# Tuning a minibinder against an elongation factor P domain protein

The target is an elongation factor P C-terminal domain-containing protein from Pseudomonadota: MNVAPYPPITRLQSESSSMTAVQPQFSFACPEDATIDRELEFLYYEGQRYHFLDRRTFDRIELGAQELGEAPDFLRPKVVLGACFRSQKLVRVILPIQVSLLVTDVDSVSASGQRQAVLETGLTLTVPQTVSVGDLVVVDTLTRSFAAIA

The starting binder has 94 residues: SLERRRREAEEFAKFIMRVLKKRGIKQPKEIEIYGGLIKAEAFSKGEAEKIRKVLEELKKRYKEKSGEEILVAQDGNFLFIELPKNYVSMERIQ

Predicted structure:
């Protein structure tokens, strides 16, 4: 009896797969009559389209800004989105609860001891004065706010 | 099949590595293959740019000979290559 499935990932001169099944925690649930059918790992943006790897089938899937809504503010390589389907039609994408993003610019510290930061995705948010360019910050995707320095 | 796509991508990756070696271009530090998708990490953006130039040459030649397109993209140190579903080996079209 020959059954063992072949591993879906091949590496050339690399360590053990990082794609071993740790399911991300998502910030939203799918709408009531939908489920998360696919997990889409962000690859790159090109040609006004966002390109993803379907983590199960290894298909490359392209989505536009309209389909992604606010998600592009949180996309860096390796971020995984949940994709909700209803009757085989994409209904929405779901962000992880938290993502870590690189600070690319900061503004002057305000009277409150806070400053505005611009992250690698273009997202701006208020951060404590201890946050500097080059820091990796954890962002809550539901509230779009600073959670911690990573 | 997914297994066939993987073997084709692996063959293509090995072909690229031979071309890079012949041209004295530093090979990627890591290559991951997901079906027909190849994700390669170069040592720097500059090294990725050198590799991308080779990939664009091969993409052009492949399109001229086969009529099909190999997709090539770059994001920083990373290169992404996707073979067409009806891929025919680079060596066989030469």
């Amino acid at each position: 009896m020959n059954v063992a499935p072949y591993p879906p990932i091949t590496r050339l001169q690399s360590e053990s797969s990082s794609m071993t099944a740790v399911q991300p925690q998502f910030s939203f649930a799918c709408p009531e009559d939908a489920t998360i059918d696919r997990e889409l790992e962000f690859l790159y943006y090109e040609g006004q389209r966002y390109h993803f790897l379907d983590r199960r089938t290894f298909d490359r899937i392209e989505l536009g800004a309209q389909e992604l809504g606010e998600a592009p503010d949180f996309l860096r390589p390796k971020v995984v989105l949940g994709a909700c389907f209803r009757s085989q039609k994409l209904v929405r994408v779901i962000l992880p609860i938290q993502v870590s993003l690189l600070v690319t610019d900061v503004d002057s510290v305000s009277a409150s001891g806070q400053r505005q930061a611009v992250l690698e995705t273009g997202l701006t948010l208020t951060v404590p004065q201890t946050v500097s360019v080059g820091d990796l910050v954890v962002v809550d995707t539901l509230t779009r706010s600073f959670a911690a320095i990573a | 099949s997914l297994e066939r796509r993987r073997r084709e991508a692996e063959e293509f990756a090995k072909f690229i590595m031979r071309v890079l070696k012949k041209r004295g271009i530093k090979q990627p530090k890591e290559i991951e293959i997901y079906g027909g998708l190849i994700k390669a990490e170069a040592f720097s953006k500059g090294e990725a740019e050198k590799i991308r130039k080779v990939l664009e040459e091969l993409k052009k030649r492949y399109k001229e000979k086969s009529g099909e397109e190999i997709l090539v993209a770059q994001d920083g140190n990373f290169l992404f290559i996707e073979l067409p579903k009806n891929y025919v080996s680079m060596e066989r079209i030469q």

The site centres on target strands, where hydrophobic L43, Y44, L53 and F58 lie among charged E41, E46, R60 and K78. The starting binder rests its own strands there and also reaches target residues I9 to L12. All structures and outcomes here come from computation rather than measurement.

Each round tests swaps in the binder against the baseline, the best design so far. Residues belong to the binder unless marked as the target's.

## 1. I31L and V72I

Q: Loop residue I31 packs against target L12 and shares a backbone hydrogen bond with it, while V72 in strand 3 grazes target E46. What do I31L and V72I do?

A: The pair outperforms the start in silico and becomes the baseline. L31 keeps both interactions and I72 has no lasting contact, so the contacts leave the gain unexplained.

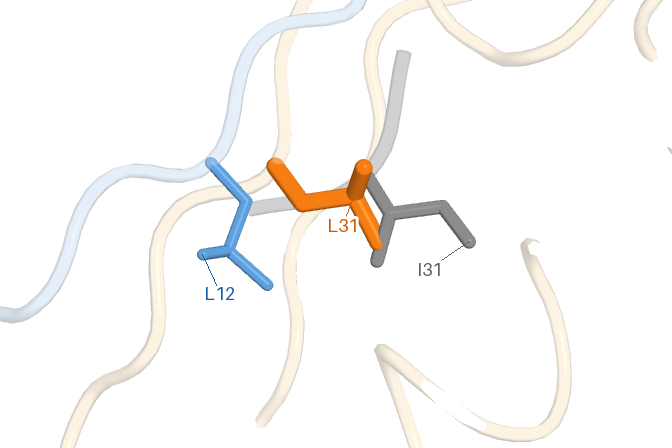
I31L beside target L12, with the old side chain in gray, the new one in orange and the target in blue. Here and below, any dashes link polar atoms that lie close in one sampled model; the discussion ignores those that don't recur across predictions.

## 2. E10A

Q: E10 in helix 1 lies against target T10 and hydrogen-bonds to it. How does E10A fare?

A: It comes out behind in the prediction, with no reliable placement on the target. Glutamate's charge or hydrogen bonding may matter, and alanine offers neither.

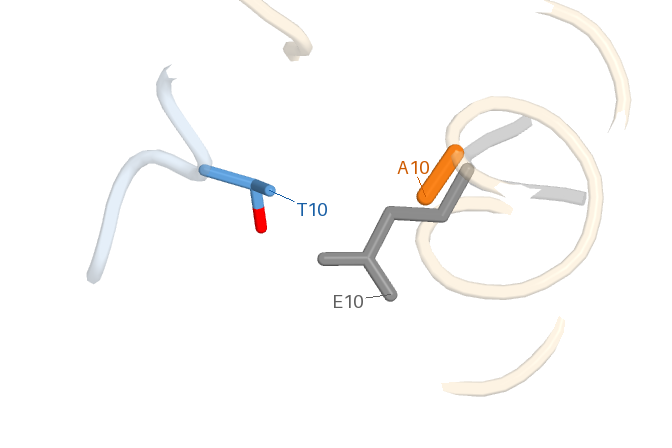
E10A beside target T10.

## 3. P28F and E82D

Q: The backbone of loop residue P28 hydrogen-bonds to target S14, and E82 in strand 4 packs and forms a salt bridge with target R60. What follows from P28F and E82D?

A: The variant underperforms badly in silico, and its position is uncertain. The shorter aspartate may struggle to reach target R60, but either swap could be responsible.

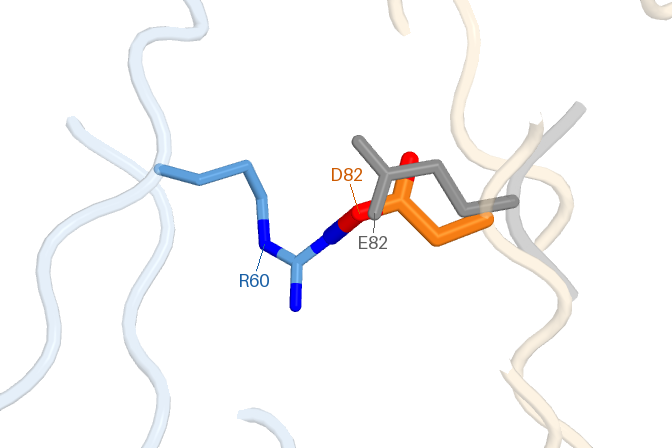
E82D beside target R60.

## 4. L2R

Q: L2 in helix 1 rests on target P7 and F58. What happens with L2R?

A: It comes out far behind in the prediction, without a dependable binding arrangement. A charged side chain probably suits these nonpolar rings less well than leucine does.

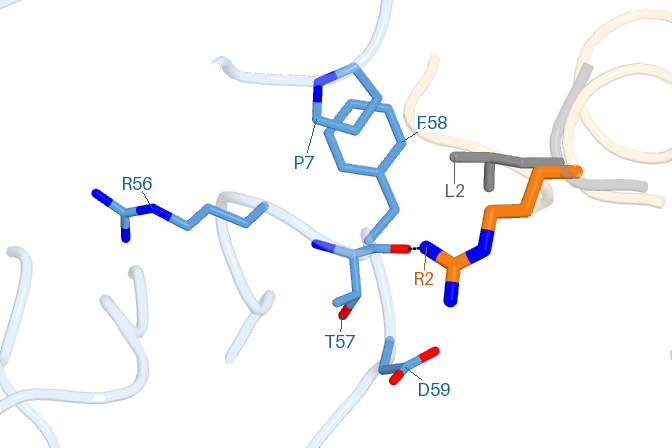
L2R with target P7, F58 and nearby residues.

## 5. D75E

Q: D75 in strand 3 only brushes target L43, Y44 and P77. What does D75E, one methylene longer, change?

A: It outperforms the baseline by a wide margin in silico and is carried forward. E75 packs against target F42, Y44 and P77 and hydrogen-bonds to the backbone of target Y45. Target K78 also gains a salt bridge from binder E41 and packing from binder F78. The extra length likely lets the carboxylate reach the backbone while its carbons lie against the rings.

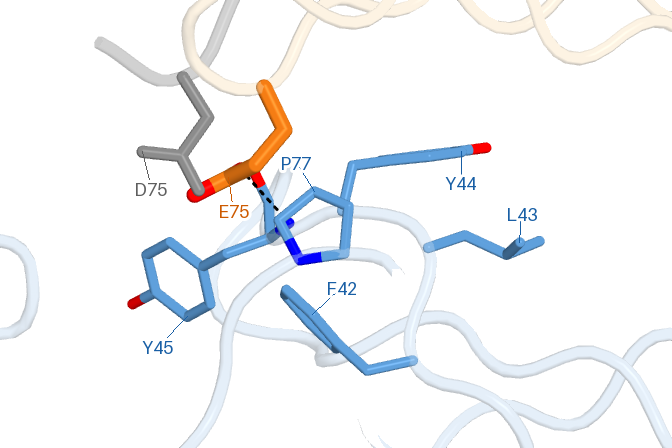
D75E with target F42, L43, Y44, Y45 and P77.

## 6. E32K and F80M

Q: E32 in strand 1 now has no persistent contact, while F80 in strand 4 sits on target L43 and Y44. How do E32K and F80M fare?

A: Together they come out far behind in the prediction, and no trustworthy pose emerges. Losing the aromatic ring may loosen packing, or lysine may be repelled by target R11 or K78. This round cannot separate the two.

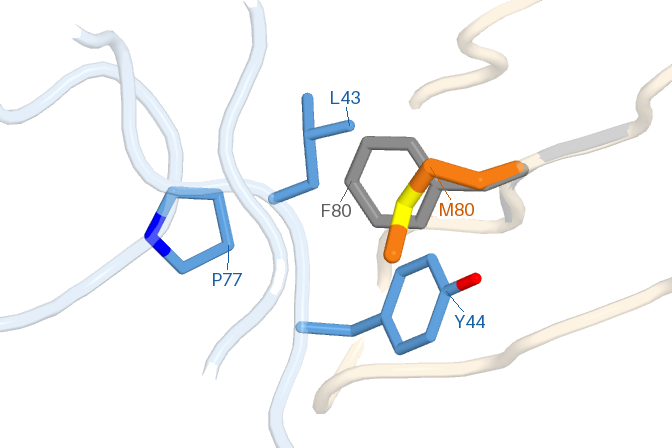
F80M laid onto the earlier pose, with target L43, Y44 and P77.

## 7. E32D

Q: E32D shortens that same unengaged strand residue but keeps its charge. Does it matter?

A: The prediction is about level, so E32 stays. D32 packs and forms a salt bridge with target R11, and F80 picks up target P77. Added contacts need not improve a design.

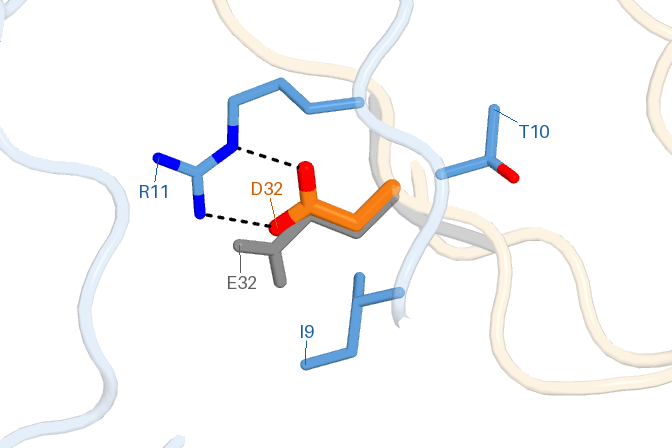
E32D with target I9, T10 and R11, the old binder laid onto the new pose.

## 8. L31M

Q: Loop residue L31 now only skims target T10. What does L31M do?

A: It roughly ties in silico, and L31 remains. Methionine skims the same residue, so this peripheral contact probably tolerates either side chain.

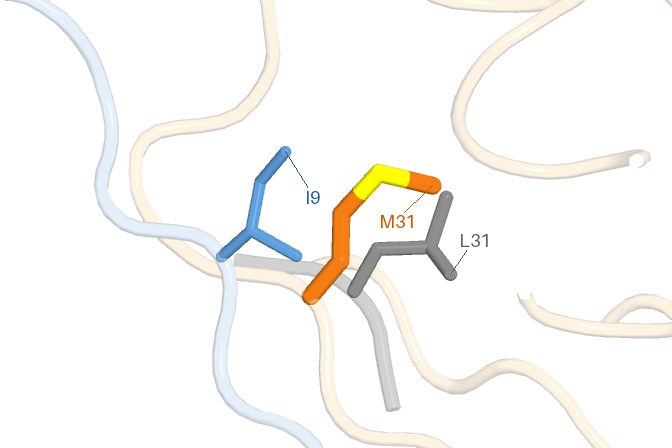
L31M beside target I9.

## 9. F78L

Q: F78 in strand 4 lies against target P77 and K78. What is the effect of F78L?

A: The swap underperforms in silico. L78 keeps target P77 but loses target K78, while L37 leaves target L43 and E75 leaves target F42. The broad ring seems to cover both proline and lysine, helping seat its neighbours.

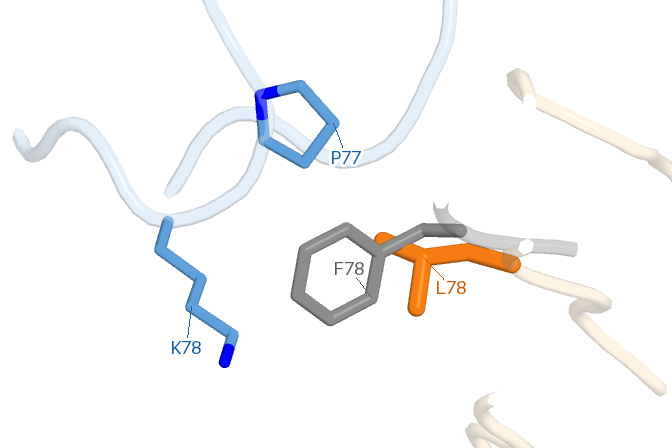
F78L with target P77 and K78.

## 10. K29I and A73V

Q: Loop residue K29 has no stable contact, and A73 in strand 3 meets target Y44. What do K29I and A73V bring?

A: They come out behind in the prediction. V73 touches target Y44 and E46, and the binder shifts: F80 gains target P77, but L2 loses target F58 and E75 loses target F42. Valine may be too bulky here, though K29I could contribute.

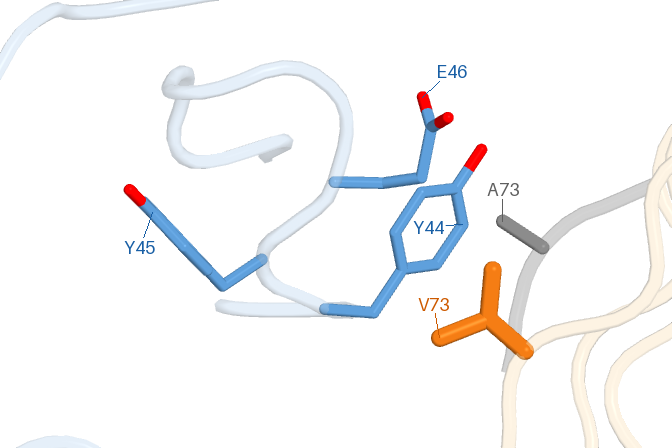
A73V with target Y44, Y45 and E46.

## 11. R6D, E30D and L31I

Q: R6 in helix 1 currently has no lasting contact, while loop residues E30 and L31 graze target K78 and T10, respectively. How do R6D, E30D and L31I fare?

A: The trio underperforms in silico. In a shifted pose, D6 and E10 engage target R11, and E10, K14 and I31 pack against target I9. I31 also makes a backbone hydrogen bond with target T10, and D30 brushes target P8 and K78. L2 loses target F58, however, which may outweigh these additions.

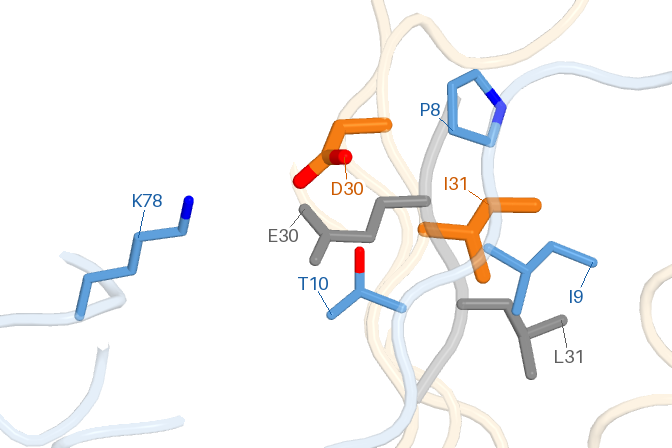
L31I and E30D with target P8, I9, T10 and K78.

## 12. E10R

Q: In this baseline, helix residue E10 has no regular partner on the target. What comes of reversing its charge with E10R?

A: The design comes out behind in the prediction, although R10 rests against target T10. As with E10A, losing the negative charge may be the cost, perhaps because target R11 is nearby.

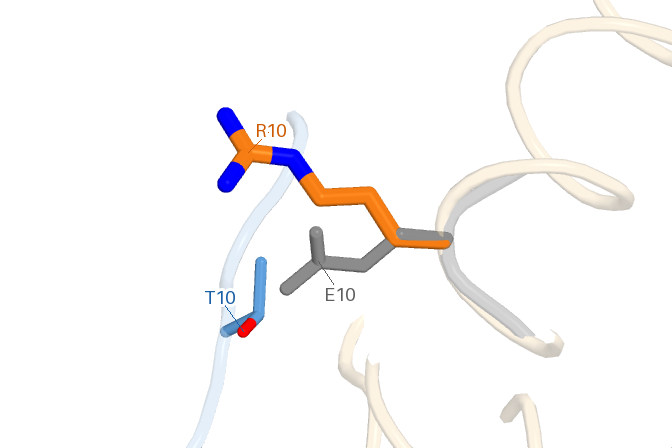
E10R beside target T10, the old binder laid onto the new pose.

## 13. E10N, E75D and F78M

Q: E10 is unengaged, E75 holds target F42, Y44, Y45 and P77, and F78 covers target P77 and K78. What happens with E10N, E75D and F78M?

A: This combination underperforms heavily in silico. The binder moves and N10 hydrogen-bonds to target R11, but D75 makes only glancing contacts, M78 makes no steady ones, and binder E41 loses target K78. Given round 5, shortening E75 probably explains part of the drop.

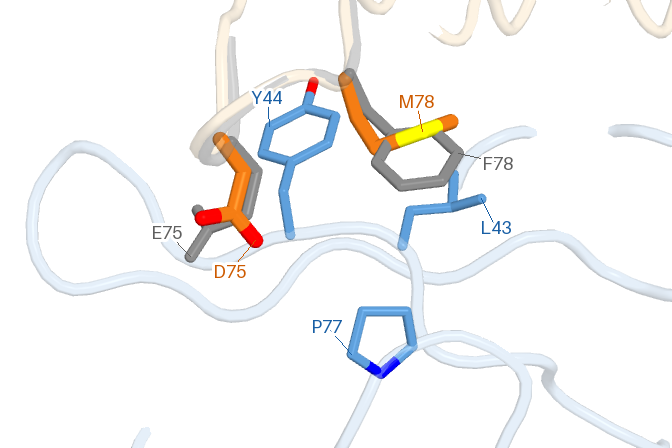
E75D and F78M with target L43, Y44 and P77, the old binder laid onto the new pose.

## 14. Y34I, F43M and F78E

Q: Y34 in strand 1 packs against target L53 and F58, loop residue F43 lacks a stable contact, and F78 meets target P77 and K78. Where do Y34I, F43M and F78E lead?

A: The variant comes out far behind in the prediction and cannot be placed with confidence. Removing the aromatic packing at 34 and 78 is a plausible cause, though no swap is isolated.

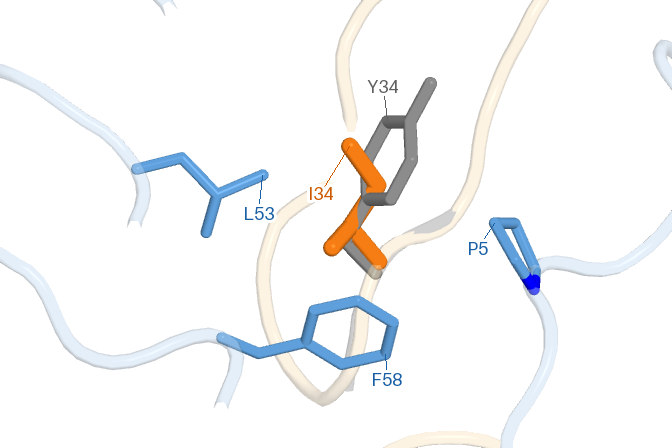
Y34I laid onto the earlier pose, with target P5, L53 and F58.

## 15. E82Y

Q: Strand residue E82 both packs against target R60 and pairs with its charge. How does E82Y compare?

A: It underperforms by a large margin in silico. Tyrosine keeps the packing but cannot form the salt bridge, which suggests that charge pairing is what counts. Round 3 hints that reach may matter too.

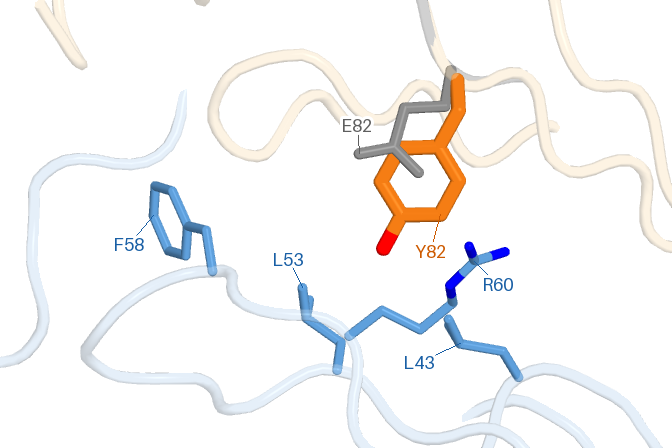
E82Y with target L43, L53, F58 and R60, the old binder laid onto the new pose.

## 16. E10K, E75D and F78Y

Q: With E10 free of the target, E75 bonded to target Y45 and F78 on target P77 and K78, what do E10K, E75D and F78Y do?

A: In the prediction they come out far behind. The pose changes, K10 grazes target L12, and I33 packs against it. D75 retains only light contacts, Y78 has no consistent partner, and the salt bridges from binder K39 to target E41 and binder E41 to target K78 disappear. E75D is again a likely contributor, so tyrosine cannot be judged alone.

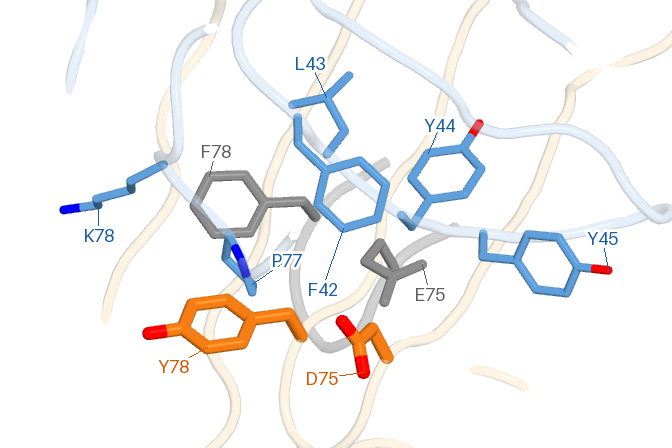
E75D and F78Y with target F42 to Y45, P77 and K78.

## 17. P28D, I33T and K39S

Q: Loop residue P28 and strand 1 residue I33 have no persistent contacts, while K39 in strand 2 forms a salt bridge with target E41. What follows from P28D, I33T and K39S?

A: The set comes out ahead in the prediction and becomes the baseline. None of the new residues touches the target steadily, but the binder shifts and E32 replaces binder E41 as the partner of target K78. Removing K39's positive charge near that lysine may help, though the contacts do not settle the cause.

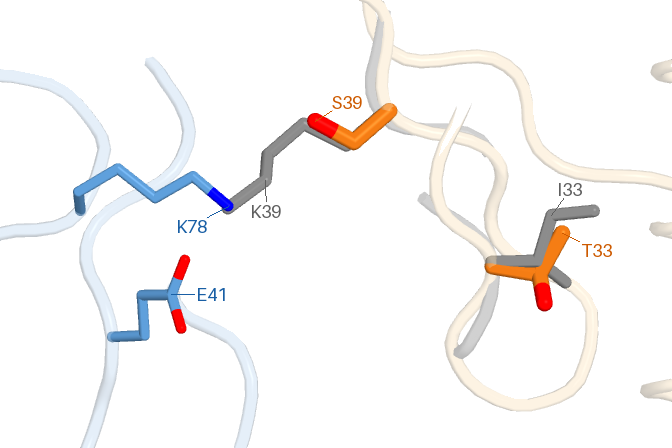
I33T and K39S with target E41 and K78.

## What this target wants

The best design carries I31L, V72I, D75E, P28D, I33T and K39S: SLERRRREAEEFAKFIMRVLKKRGIKQDKELETYGGLISAEAFSKGEAEKIRKVLEELKKRYKEKSGEEILIAQEGNFLFIELPKNYVSMERIQ

It far outperforms the start in silico, and its interface is predicted with confidence.

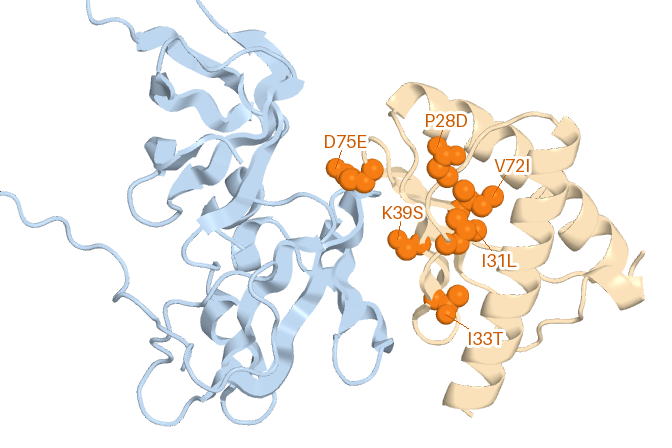
The final complex, with the target pale blue, the binder pale orange and side chains that differ from the start as orange spheres.

The predictions favor glutamate at 75, long enough to reach the backbone of target Y45, and at 82, paired with target R60. They also favor broad hydrophobic packing: F78 on target P77 and K78, F80 on target L43, Y44 and P77, Y34 on target L53 and F58, and L2 on target F58. L37 and the small A73 complete the surface against target L43 and Y44, while target K78 takes a salt bridge from E32 and a hydrogen bond from Y34. The evidence is clearest at positions 2, 75, 78 and 82, where single swaps isolate the effect.

The predictions disfavor shortening either key glutamate, putting arginine at 2, removing the acid at 10, and replacing the interface aromatics with smaller side chains. Extra bulk at 73 is suspect too. New contacts with target I9 to L12 bring no predicted gain in these rounds, so the favored design keeps its packing on the target's strands.